An arginine in a loop of the target, a bacterial DUF1330 domain-containing protein, lies where the CDR1 and CDR3 loops of a nanobody both reach it. The surrounding site combines helical, strand and loop residues, many of them charged. All structures and binding effects here are computed rather than measured, and may be mistaken.

Target sequence: MPKGYIVAMYREVKDPKRLAAYAELAGQAIKEAGAKILVRGGRVKALESAVEERTVILEFPSFDAALEYFEGPSYQKALAALGEGAVVRELRAVEGVD

Starting nanobody: QVQLQESGGGLVQAGGSLRLSCAASGNILSDYAMGWYRQAPGKEREFVASIDSNGYAKYADSVKGRFTISRDNAKNTVYLQMNSLKPEDTAVYYCAVGFWVSPRQGNVWPYWGQGTQVTVSS

Structure prediction before any mutation:
């Protein structure tokens, strides 16, 4: 069964305290989902046309597991703590190979 | 929540050395950066040094070559070794924990300690 991935790129952090509160709750949701943190805030180098920005990559047992995590009550609690306008980010779920 | 406690401040003669410590407790992210800022009376808080989770350090120009930042990830503790101290290093030194965002924004610092006084007499 192919793994599922959530990929986030942070354009801007407008409210660092709300991001920190979100990150704590999201960490709990990640653990509950059995997800693995592959990338969170490591060095970024723009190789072609990219923007160097904070990047997070999470691995899930499947694409559907990634969607269940995002829609689930634990993650939604984290999103409520983040609130609107605290960050500007791109967030997507993608299916891996195999 | 992250709580920060600085220690190691005090009075020292010019040319002397001090080592500051800051212990972080609570739910600490694996990718967090740790740093030191200082604030002299009547001045804005200014950057001193930072170190990321992989040990890459950055310094203000005014302290390069004299100060060394290091961290012990097992203890969630950051240190600032301050050598060749000058009277202009006199300030309250604050520990901070935060996250790198981008070259434009640098680190953002949601968590701060209470500060420790460093006084360098001439």
């Amino acid at each position: 069964m192919p793994k599922g991935y959530i990929v986030a790129m942070y354009r801007e952090v407008k409210d660092p305290k709300r991001l920190a509160a979100y990150a704590e709750l999201a960490g709990q949701a990640i653990k509950e989902a059995g997800a693995k943190i592959l990338v969170r805030g490591g060095r970024v180098k723009a190789l072609e046309s990219a923007v160097e920005e904070r990047t997070v990559i999470l691995e899930f047992p499947s694409f559907d597991a990634a969607l269940e995590y995002f829609e689930g009550p634990s993650y939604q609690k984290a999103l409520a703590a983040l609130g609107e306008g605290a960050v500007v980010r791109e967030l997507r779920a993608v299916e891996g190979v195999d | 929540q992250v709580q920060l406690q600085e220690s190691g401040g005090g009075l020292v003669q010019a040319g002397g050395s001090l080592r500051l410590s800051c212990a972080a407790s609570g739910n600490i992210l694996s990718d967090y950066a740790m740093g030191w800022y200082r604030q002299a009376p009547g001045k804005e808080r200014e950057f001193v040094a930072s170190i990321d989770s992989n040990g890459y350090a950055k310094y203000a120009d005014s302290v390069k070559g004299r100060f060394t930042i290091s961290r012990d990830n097992a203890k969630n503790t950051v240190y600032l070794q301050m050598n060749s101290l000058k009277p202009e290093d006199t300030a309250v030194y604050y520990c901070a924990v935060g996250f790198w965002v981008s070259p434009r924004q640098g680190n953002v610092w949601p968590y701060w300690g209470q500060g420790t006084q460093v006084t360098v007499s001439s």

Numbering runs sequentially along each chain, without an antibody scheme. The arginine is Arg54. At the start, the binder's Asp31 forms salt bridges with it and with target Arg40, binder Phe99 and Trp100 pack against it, and binder Val101 hydrogen-bonds to it backbone to backbone. Other CDR3 residues cover target Val13, Pro16, Lys17 and Ala20, while CDR1 reaches target Ala23 and Glu24. Each candidate carries mutations in the binder and is compared with the incumbent, the best design so far.

What does F99L/P103V/P110G, all in CDR3, do to the starting design?

Prediction: The complex is greatly destabilized, and the start remains the incumbent. No reliable pose emerges. Binder Phe99 lay against target Ala20 and Arg54, Pro103 against target Glu52, and Pro110 against target Pro16, Lys17 and Ala20. Losing a ring and both prolines may loosen the loop, but the effects cannot be separated.

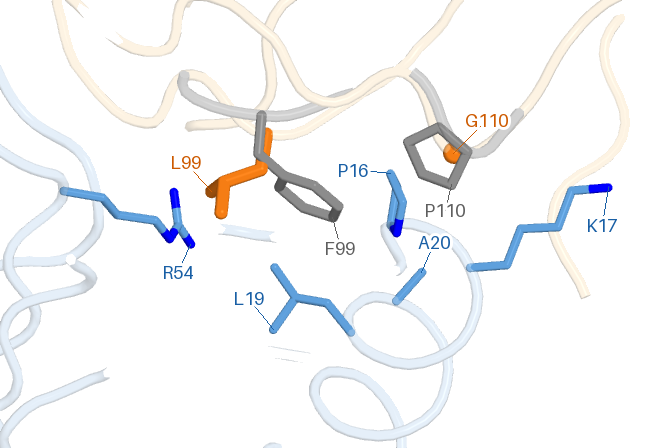
F99L and P110G on the earlier pose near target Pro16, Ala20 and Arg54, with old side chains gray, new ones orange and target residues blue. Only one of the repeated predictions is pictured each time, with dashes for its possible hydrogen bonds; a bond that most other predictions lack is treated as absent in the text.

How does F99W/Q105H/P110L fare in the same loop?

Prediction: Affinity is modelled as far lower, again without a dependable pose. Larger side chains at 99 and 110 could crowd the target helix around Ala20, and histidine may not reproduce binder Gln105's hydrogen bond to the backbone of target Val13. The candidate is dropped.

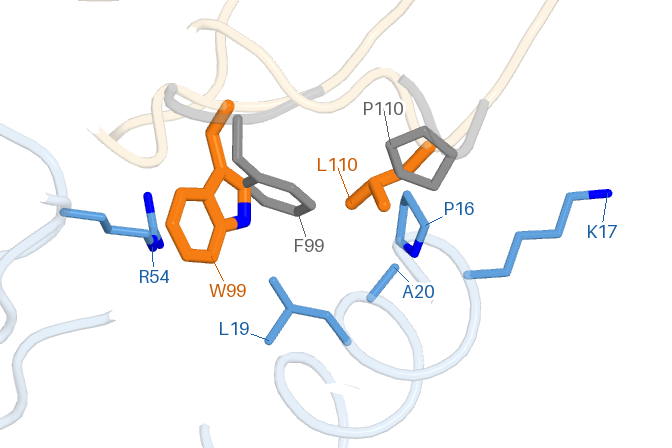
F99W and P110L overlaid on the earlier pose beside target Pro16, Ala20 and Arg54.

What follows from S30W/W100Y, which spans CDR1 and CDR3?

Prediction: The pair strongly destabilizes the complex and is discarded. Its placement is too uncertain to interpret. Binder Ser30 loses the hydroxyl that bonded to target Arg40, and tyrosine offers less surface than Trp100 spread over target Val44, Glu53 and Arg54. Either could matter.

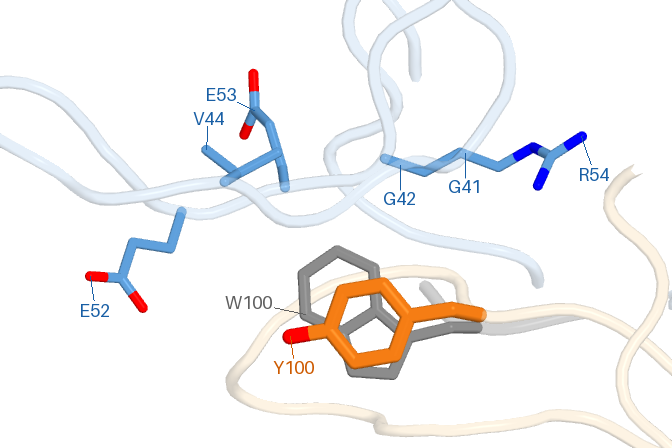
W100Y overlaid on the earlier pose near target Val44, Glu53 and Arg54.

What does S102N do on its own in CDR3?

Prediction: It stabilizes the complex and becomes the incumbent. Serine only grazed target Glu52 and Glu53, whereas asparagine hydrogen-bonds to the backbone of target Arg11 and packs on Glu53. Binder Trp100 also gains contact with target Glu52, and binder Gln105 with target Glu12. The longer amide probably reaches a partner that serine cannot, settling the loop.

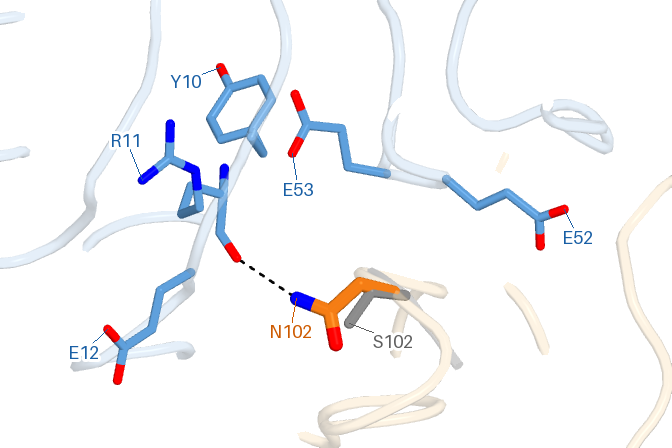
S102N among target Arg11, Glu12, Glu52 and Glu53.

How does the complex respond to Y56F in CDR2?

Prediction: Affinity is essentially unchanged, so the incumbent stays. Phenylalanine rests against target Arg43, which tyrosine only brushed. Aromatic rings often suit arginine, but this contact brings no evident gain.

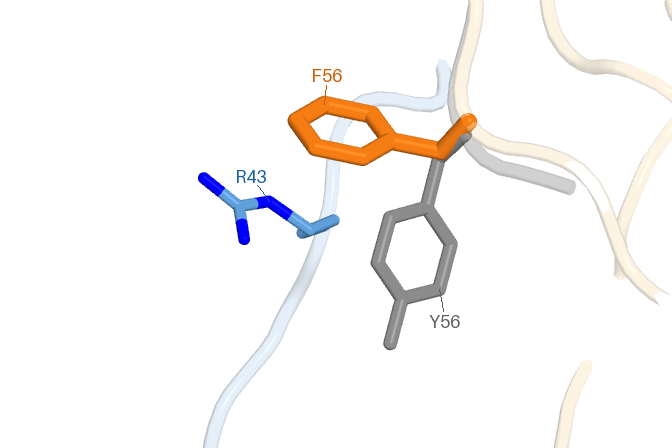
Y56F beside target Arg43.

What is the effect of L29S/N102S?

Prediction: Expected affinity falls steeply, and neither mutation is kept. Binder residue 29 gives up its packing on target Ala23 and only skims target Arg40. Ser102 hydrogen-bonds to target Glu53, but the Arg11 backbone bond disappears, along with the extra contacts of binder Trp100 and Gln105. Undoing S102N plausibly explains part of the loss.

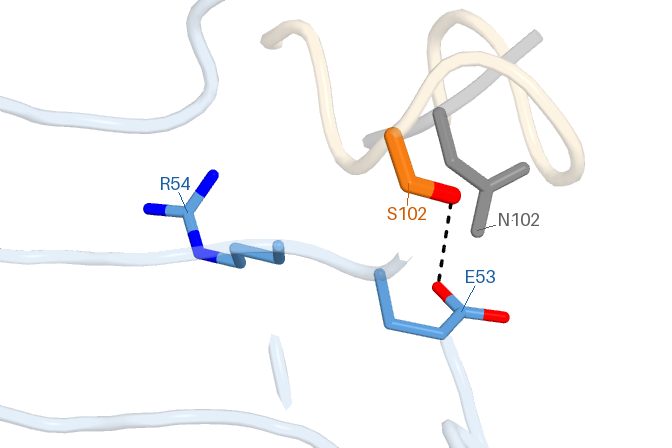
N102S near target Glu53 and Arg54, with the old binder overlaid on the new pose.

Where does L29N/S30N/Y56F stand against the incumbent?

Prediction: It is about level and is not adopted. Binder Asn29 leans on target Arg40 instead of Ala23, Asn30 loses serine's hydrogen bond to Arg40, and Phe56 again meets target Arg43. The old CDR1 contacts seem dispensable, or else are offset by the new ones.

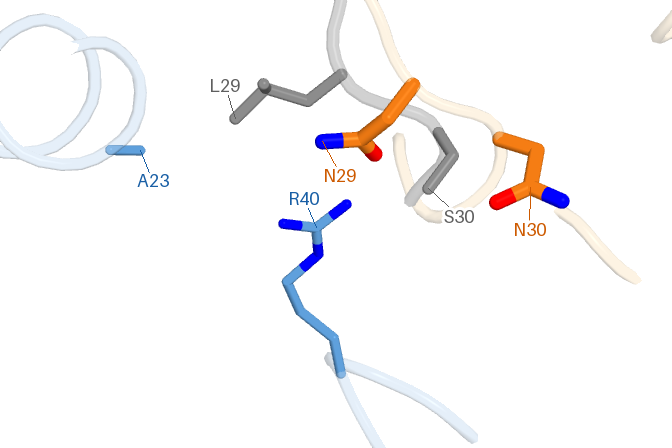
L29N and S30N near target Ala23 and Arg40.

What happens with the larger side chains of N27R/L29W/N102Y?

Prediction: Affinity is lower, and the incumbent holds. Binder Arg27 forms a salt bridge with target Glu24, and Trp29 covers target Ala20, Ala23 and Glu24. Tyr102 trades the Arg11 bond for one to the backbone of target Gly42, packing on target Arg43, Val44, Glu52 and Glu53. However, the pose shifts, and binder Gln1, Trp100 and Val101 lose contact with target Glu24, Glu52 and Val13, respectively. The added bulk may displace more than it contributes.

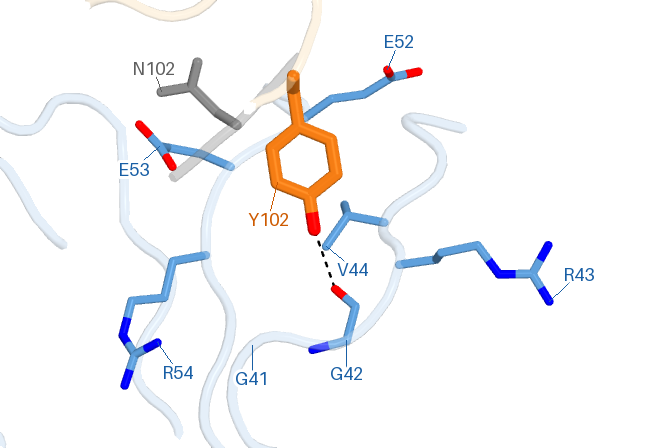
N102Y near target Gly42, Arg43, Val44 and Glu53, with the old binder overlaid on the new pose.

How does L29D/P110A compare?

Prediction: The pair stabilizes the complex and is carried forward. The contacts do not explain why. Binder Asp29 leaves target Ala23 and hardly reaches Arg40, Ala110 retains only target Pro16, and binder Gln1 loses its backbone bond to target Glu24. Negative charge near Arg40 or a more relaxed CDR3 could help, but neither mutation is tested alone.

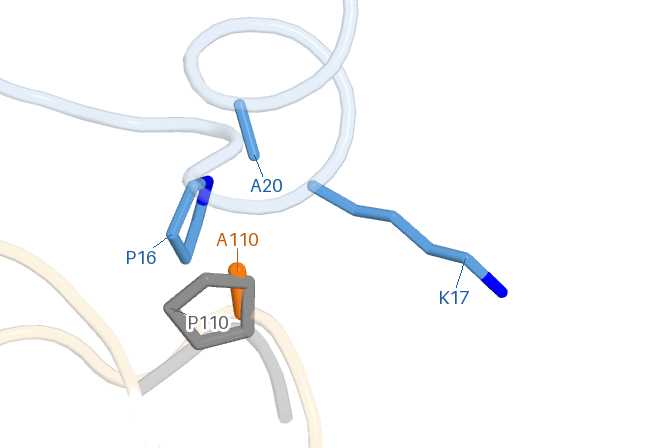
P110A beside target Pro16, Lys17 and Ala20.

What does D31Y/Y32H/Y56F do to this new incumbent?

Prediction: Affinity hardly moves, and the candidate is set aside. Binder Tyr31 replaces aspartate's salt bridges to target Arg40 and Arg54 with packing on target Ile37 and Arg40. His32 loses a faint contact with target Ala20, while Phe56 gains target Arg43. Ring packing may roughly compensate for the lost charge pairing.

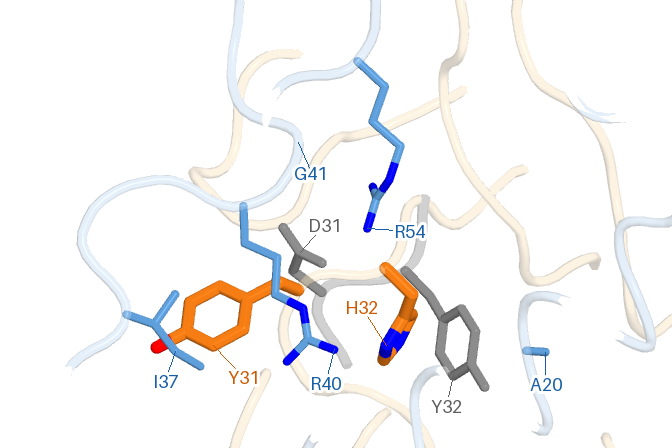
D31Y and Y32H near target Ala20, Ile37, Arg40 and Arg54.

What is the outcome of N27Y/F99V/R104N?

Prediction: These mutations destabilize the complex and are not retained. Binder Tyr27 touches target Glu24 without asparagine's hydrogen bond. Val99 reaches only target Arg54, where phenylalanine also covered Leu19 and Ala20, and Asn104 loses marginal contacts with target Arg11 and Glu12. The missing bond and the uncovered nonpolar patch are both plausible causes.

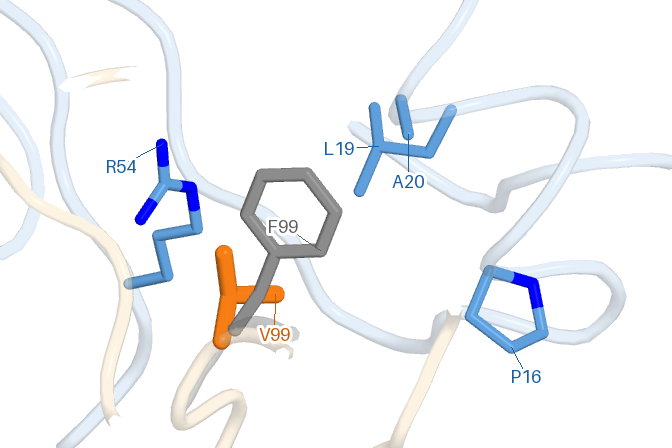
F99V near target Leu19, Ala20 and Arg54.

How does D29L/V101D affect binding?

Prediction: Affinity is modelled as much lower, leaving the incumbent in place. Binder Leu29 returns to target Ala23, but Asp101 keeps neither valine's packing on target Glu12 and Val13 nor its backbone bond to Arg54. The pose shifts: binder Phe99 now bonds to Arg54, while binder Asn102 and Pro103 lose their contacts. A carboxylate probably fits poorly between an acidic and a nonpolar neighbour, although reversing L29D may contribute.

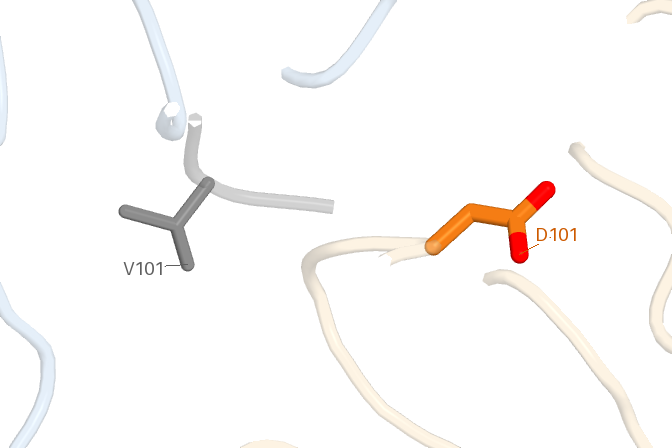
V101D, with the old binder overlaid on the new pose and no target residue near enough to draw.

What does D31Y/Y32H do with Tyr56 left in place?

Prediction: Affinity stays about the same, and so does the incumbent. Binder Tyr31 again exchanges salt bridges for packing on target Ile37 and Arg40, and His32 lacks a lasting contact. Y56F therefore appears to have hidden neither a gain nor a loss in the earlier combination.

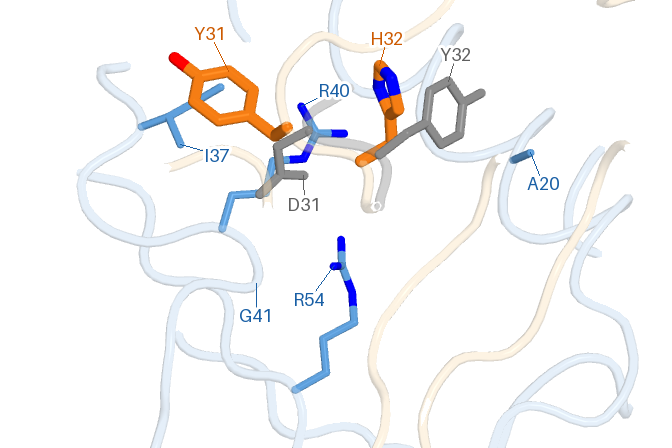
D31Y and Y32H beside target Ala20, Ile37, Arg40 and Arg54.

How does D52S in CDR2 fare?

Prediction: It leaves stability much as it was and is not kept. Binder Asp52 only skirted target Arg43, and serine makes no persistent contact. The opposite charges seem too loosely associated to matter.

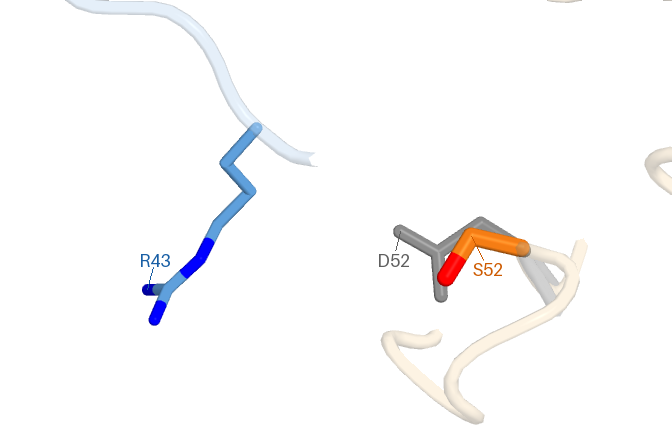
D52S near target Arg43.

What results from N27S/F99Y/Y111G?

Prediction: The complex is severely destabilized, and the incumbent stands. Binder Ser27 preserves the hydrogen bond to target Glu24, and Tyr99 still covers target Leu19, Ala20 and Arg54. Gly111, however, loses tyrosine's packing on target Lys17 and Ala20. That makes Y111G the leading suspect, though an awkwardly placed hydroxyl at 99 cannot be excluded.

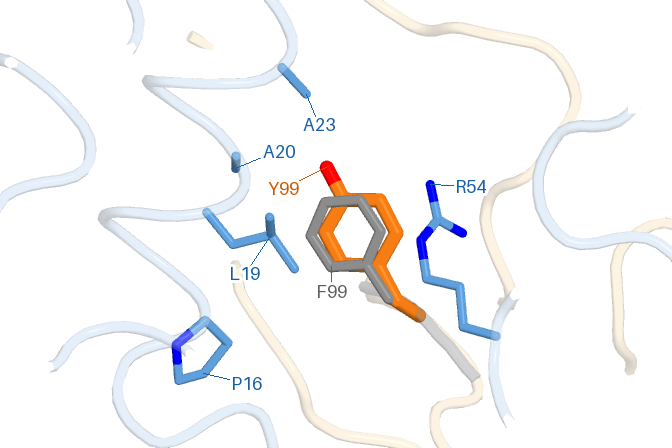
F99Y among target Leu19, Ala20 and Arg54.

What does the combination D31Y/A33D/Y56F do?

Prediction: Affinity is higher, and this candidate becomes the incumbent. Binder Tyr31 packs on target Ile37 and Arg40, and Phe56 on target Arg43, as they did in a neutral candidate. The differences are that binder Tyr32 is retained and Asp33 is introduced. Residue 33 has no stable target contact before or after, so any benefit from it would be indirect, perhaps through loop shape or attraction to the target's arginines.

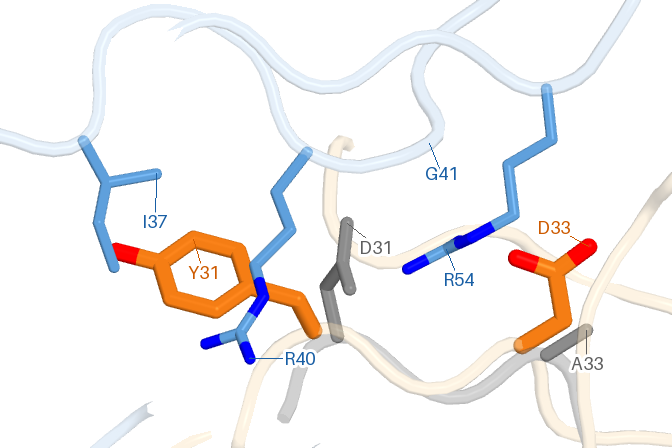
D31Y and A33D near target Ile37, Arg40 and Arg54.

What is the effect of V101Y alone?

Prediction: It greatly destabilizes the complex and is rejected. Tyrosine keeps the backbone bond to target Arg54 and packs on target Tyr10, Val13, Leu19 and Arg54. Binder Gln1 and Tyr111 even gain bonds to target Glu24. Yet binder Phe99 loses target Leu19 and Ala20, and binder Asn27 loses its packing on Glu24. The large ring apparently competes with Phe99 for space.

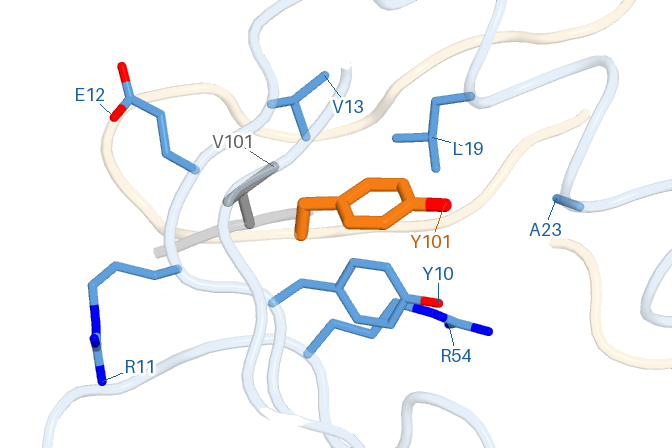
V101Y among target Tyr10, Val13, Leu19 and Arg54.

How does Y31W/N54V/F99N, touching all three CDRs, compare?

Prediction: Expected affinity is far lower, with no trustworthy pose, so the incumbent remains. Polar asparagine seems a poor substitute for binder Phe99 on target Leu19 and Ala20, and tryptophan may not fit where Tyr31 met target Ile37 and Arg40. Binder Asn54 had no regular contact. No single mutation can be blamed.

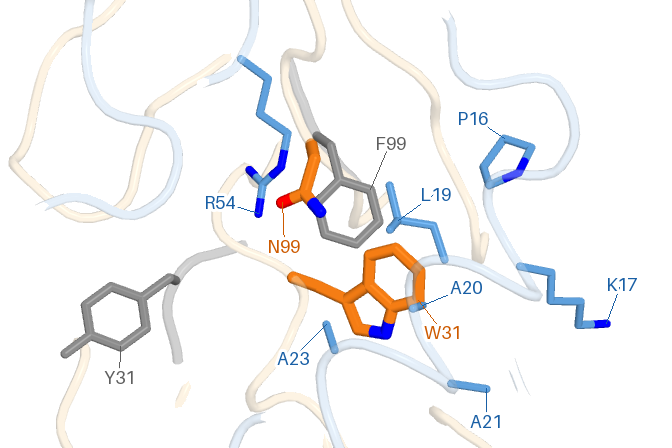
F99N and Y31W overlaid on the earlier pose, with target Leu19, Ala20 and Arg54.

What follows from D29P/Y31D/V108A?

Prediction: The mutations sharply destabilize the complex and are dropped. In this incumbent, binder Asp29 touches target Ala23 and forms a salt bridge with target Arg40; proline keeps only Ala23. Asp31 restores its salt bridges to target Arg40 and Arg54 but abandons Ile37. Ala108 still meets target Val13 and Pro16, while binder Gln105 loses target Glu12. A constrained CDR1 or thinner CDR3 packing may outweigh the recovered bridges.

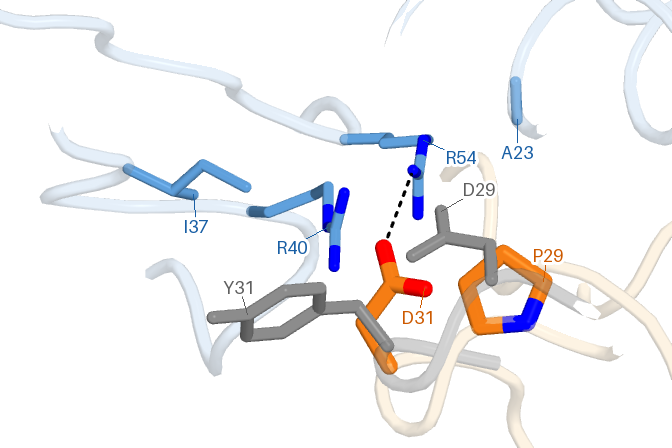
Y31D and D29P near target Ala23, Ile37, Arg40 and Arg54.

The best design overall carries L29D/D31Y/A33D/Y56F/S102N/P110A. Its predicted affinity is far higher than the start's, and its interface is modelled with confidence.

Final nanobody: QVQLQESGGGLVQAGGSLRLSCAASGNIDSYYDMGWYRQAPGKEREFVASIDSNGFAKYADSVKGRFTISRDNAKNTVYLQMNSLKPEDTAVYYCAVGFWVNPRQGNVWAYWGQGTQVTVSS

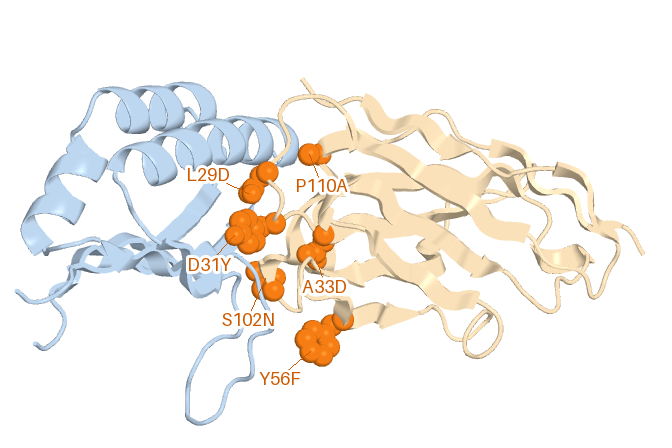
The whole final complex, with the target pale blue, the binder pale orange and side chains that differ from the start as orange spheres.

The predictions favor a binder whose CDR3 carries the interface. The clearest preferences, each tested alone, are compact valine over tyrosine at 101, against target Val13 and bonded through its backbone to Arg54, and asparagine over serine at 102, reaching the backbone of target Arg11. Combined mutations also support keeping Phe99 on target Leu19, Ala20 and Arg54, Trp100 across target Val44 and Glu52 to Arg54, and Tyr111 on target Lys17 and Ala20. Binder Gln105 supplies a bond to the target's Val13 backbone, and a small alanine at 110 sits comfortably by target Pro16.

In CDR1, the favored arrangement has Asn27 bonding to target Glu24, Asp29 pairing with target Arg40, and Tyr31 lying on target Ile37 and Arg40, with Tyr32 and Asp33 alongside, although their separate contributions are unresolved. The CDR2 changes tested alone near target Arg43 make little predicted difference. The models argue against bulk at 101, and less directly against charge there, replacing Phe99 or stripping away Tyr111. Above all, they caution against adding contacts that displace the existing CDR3 packing.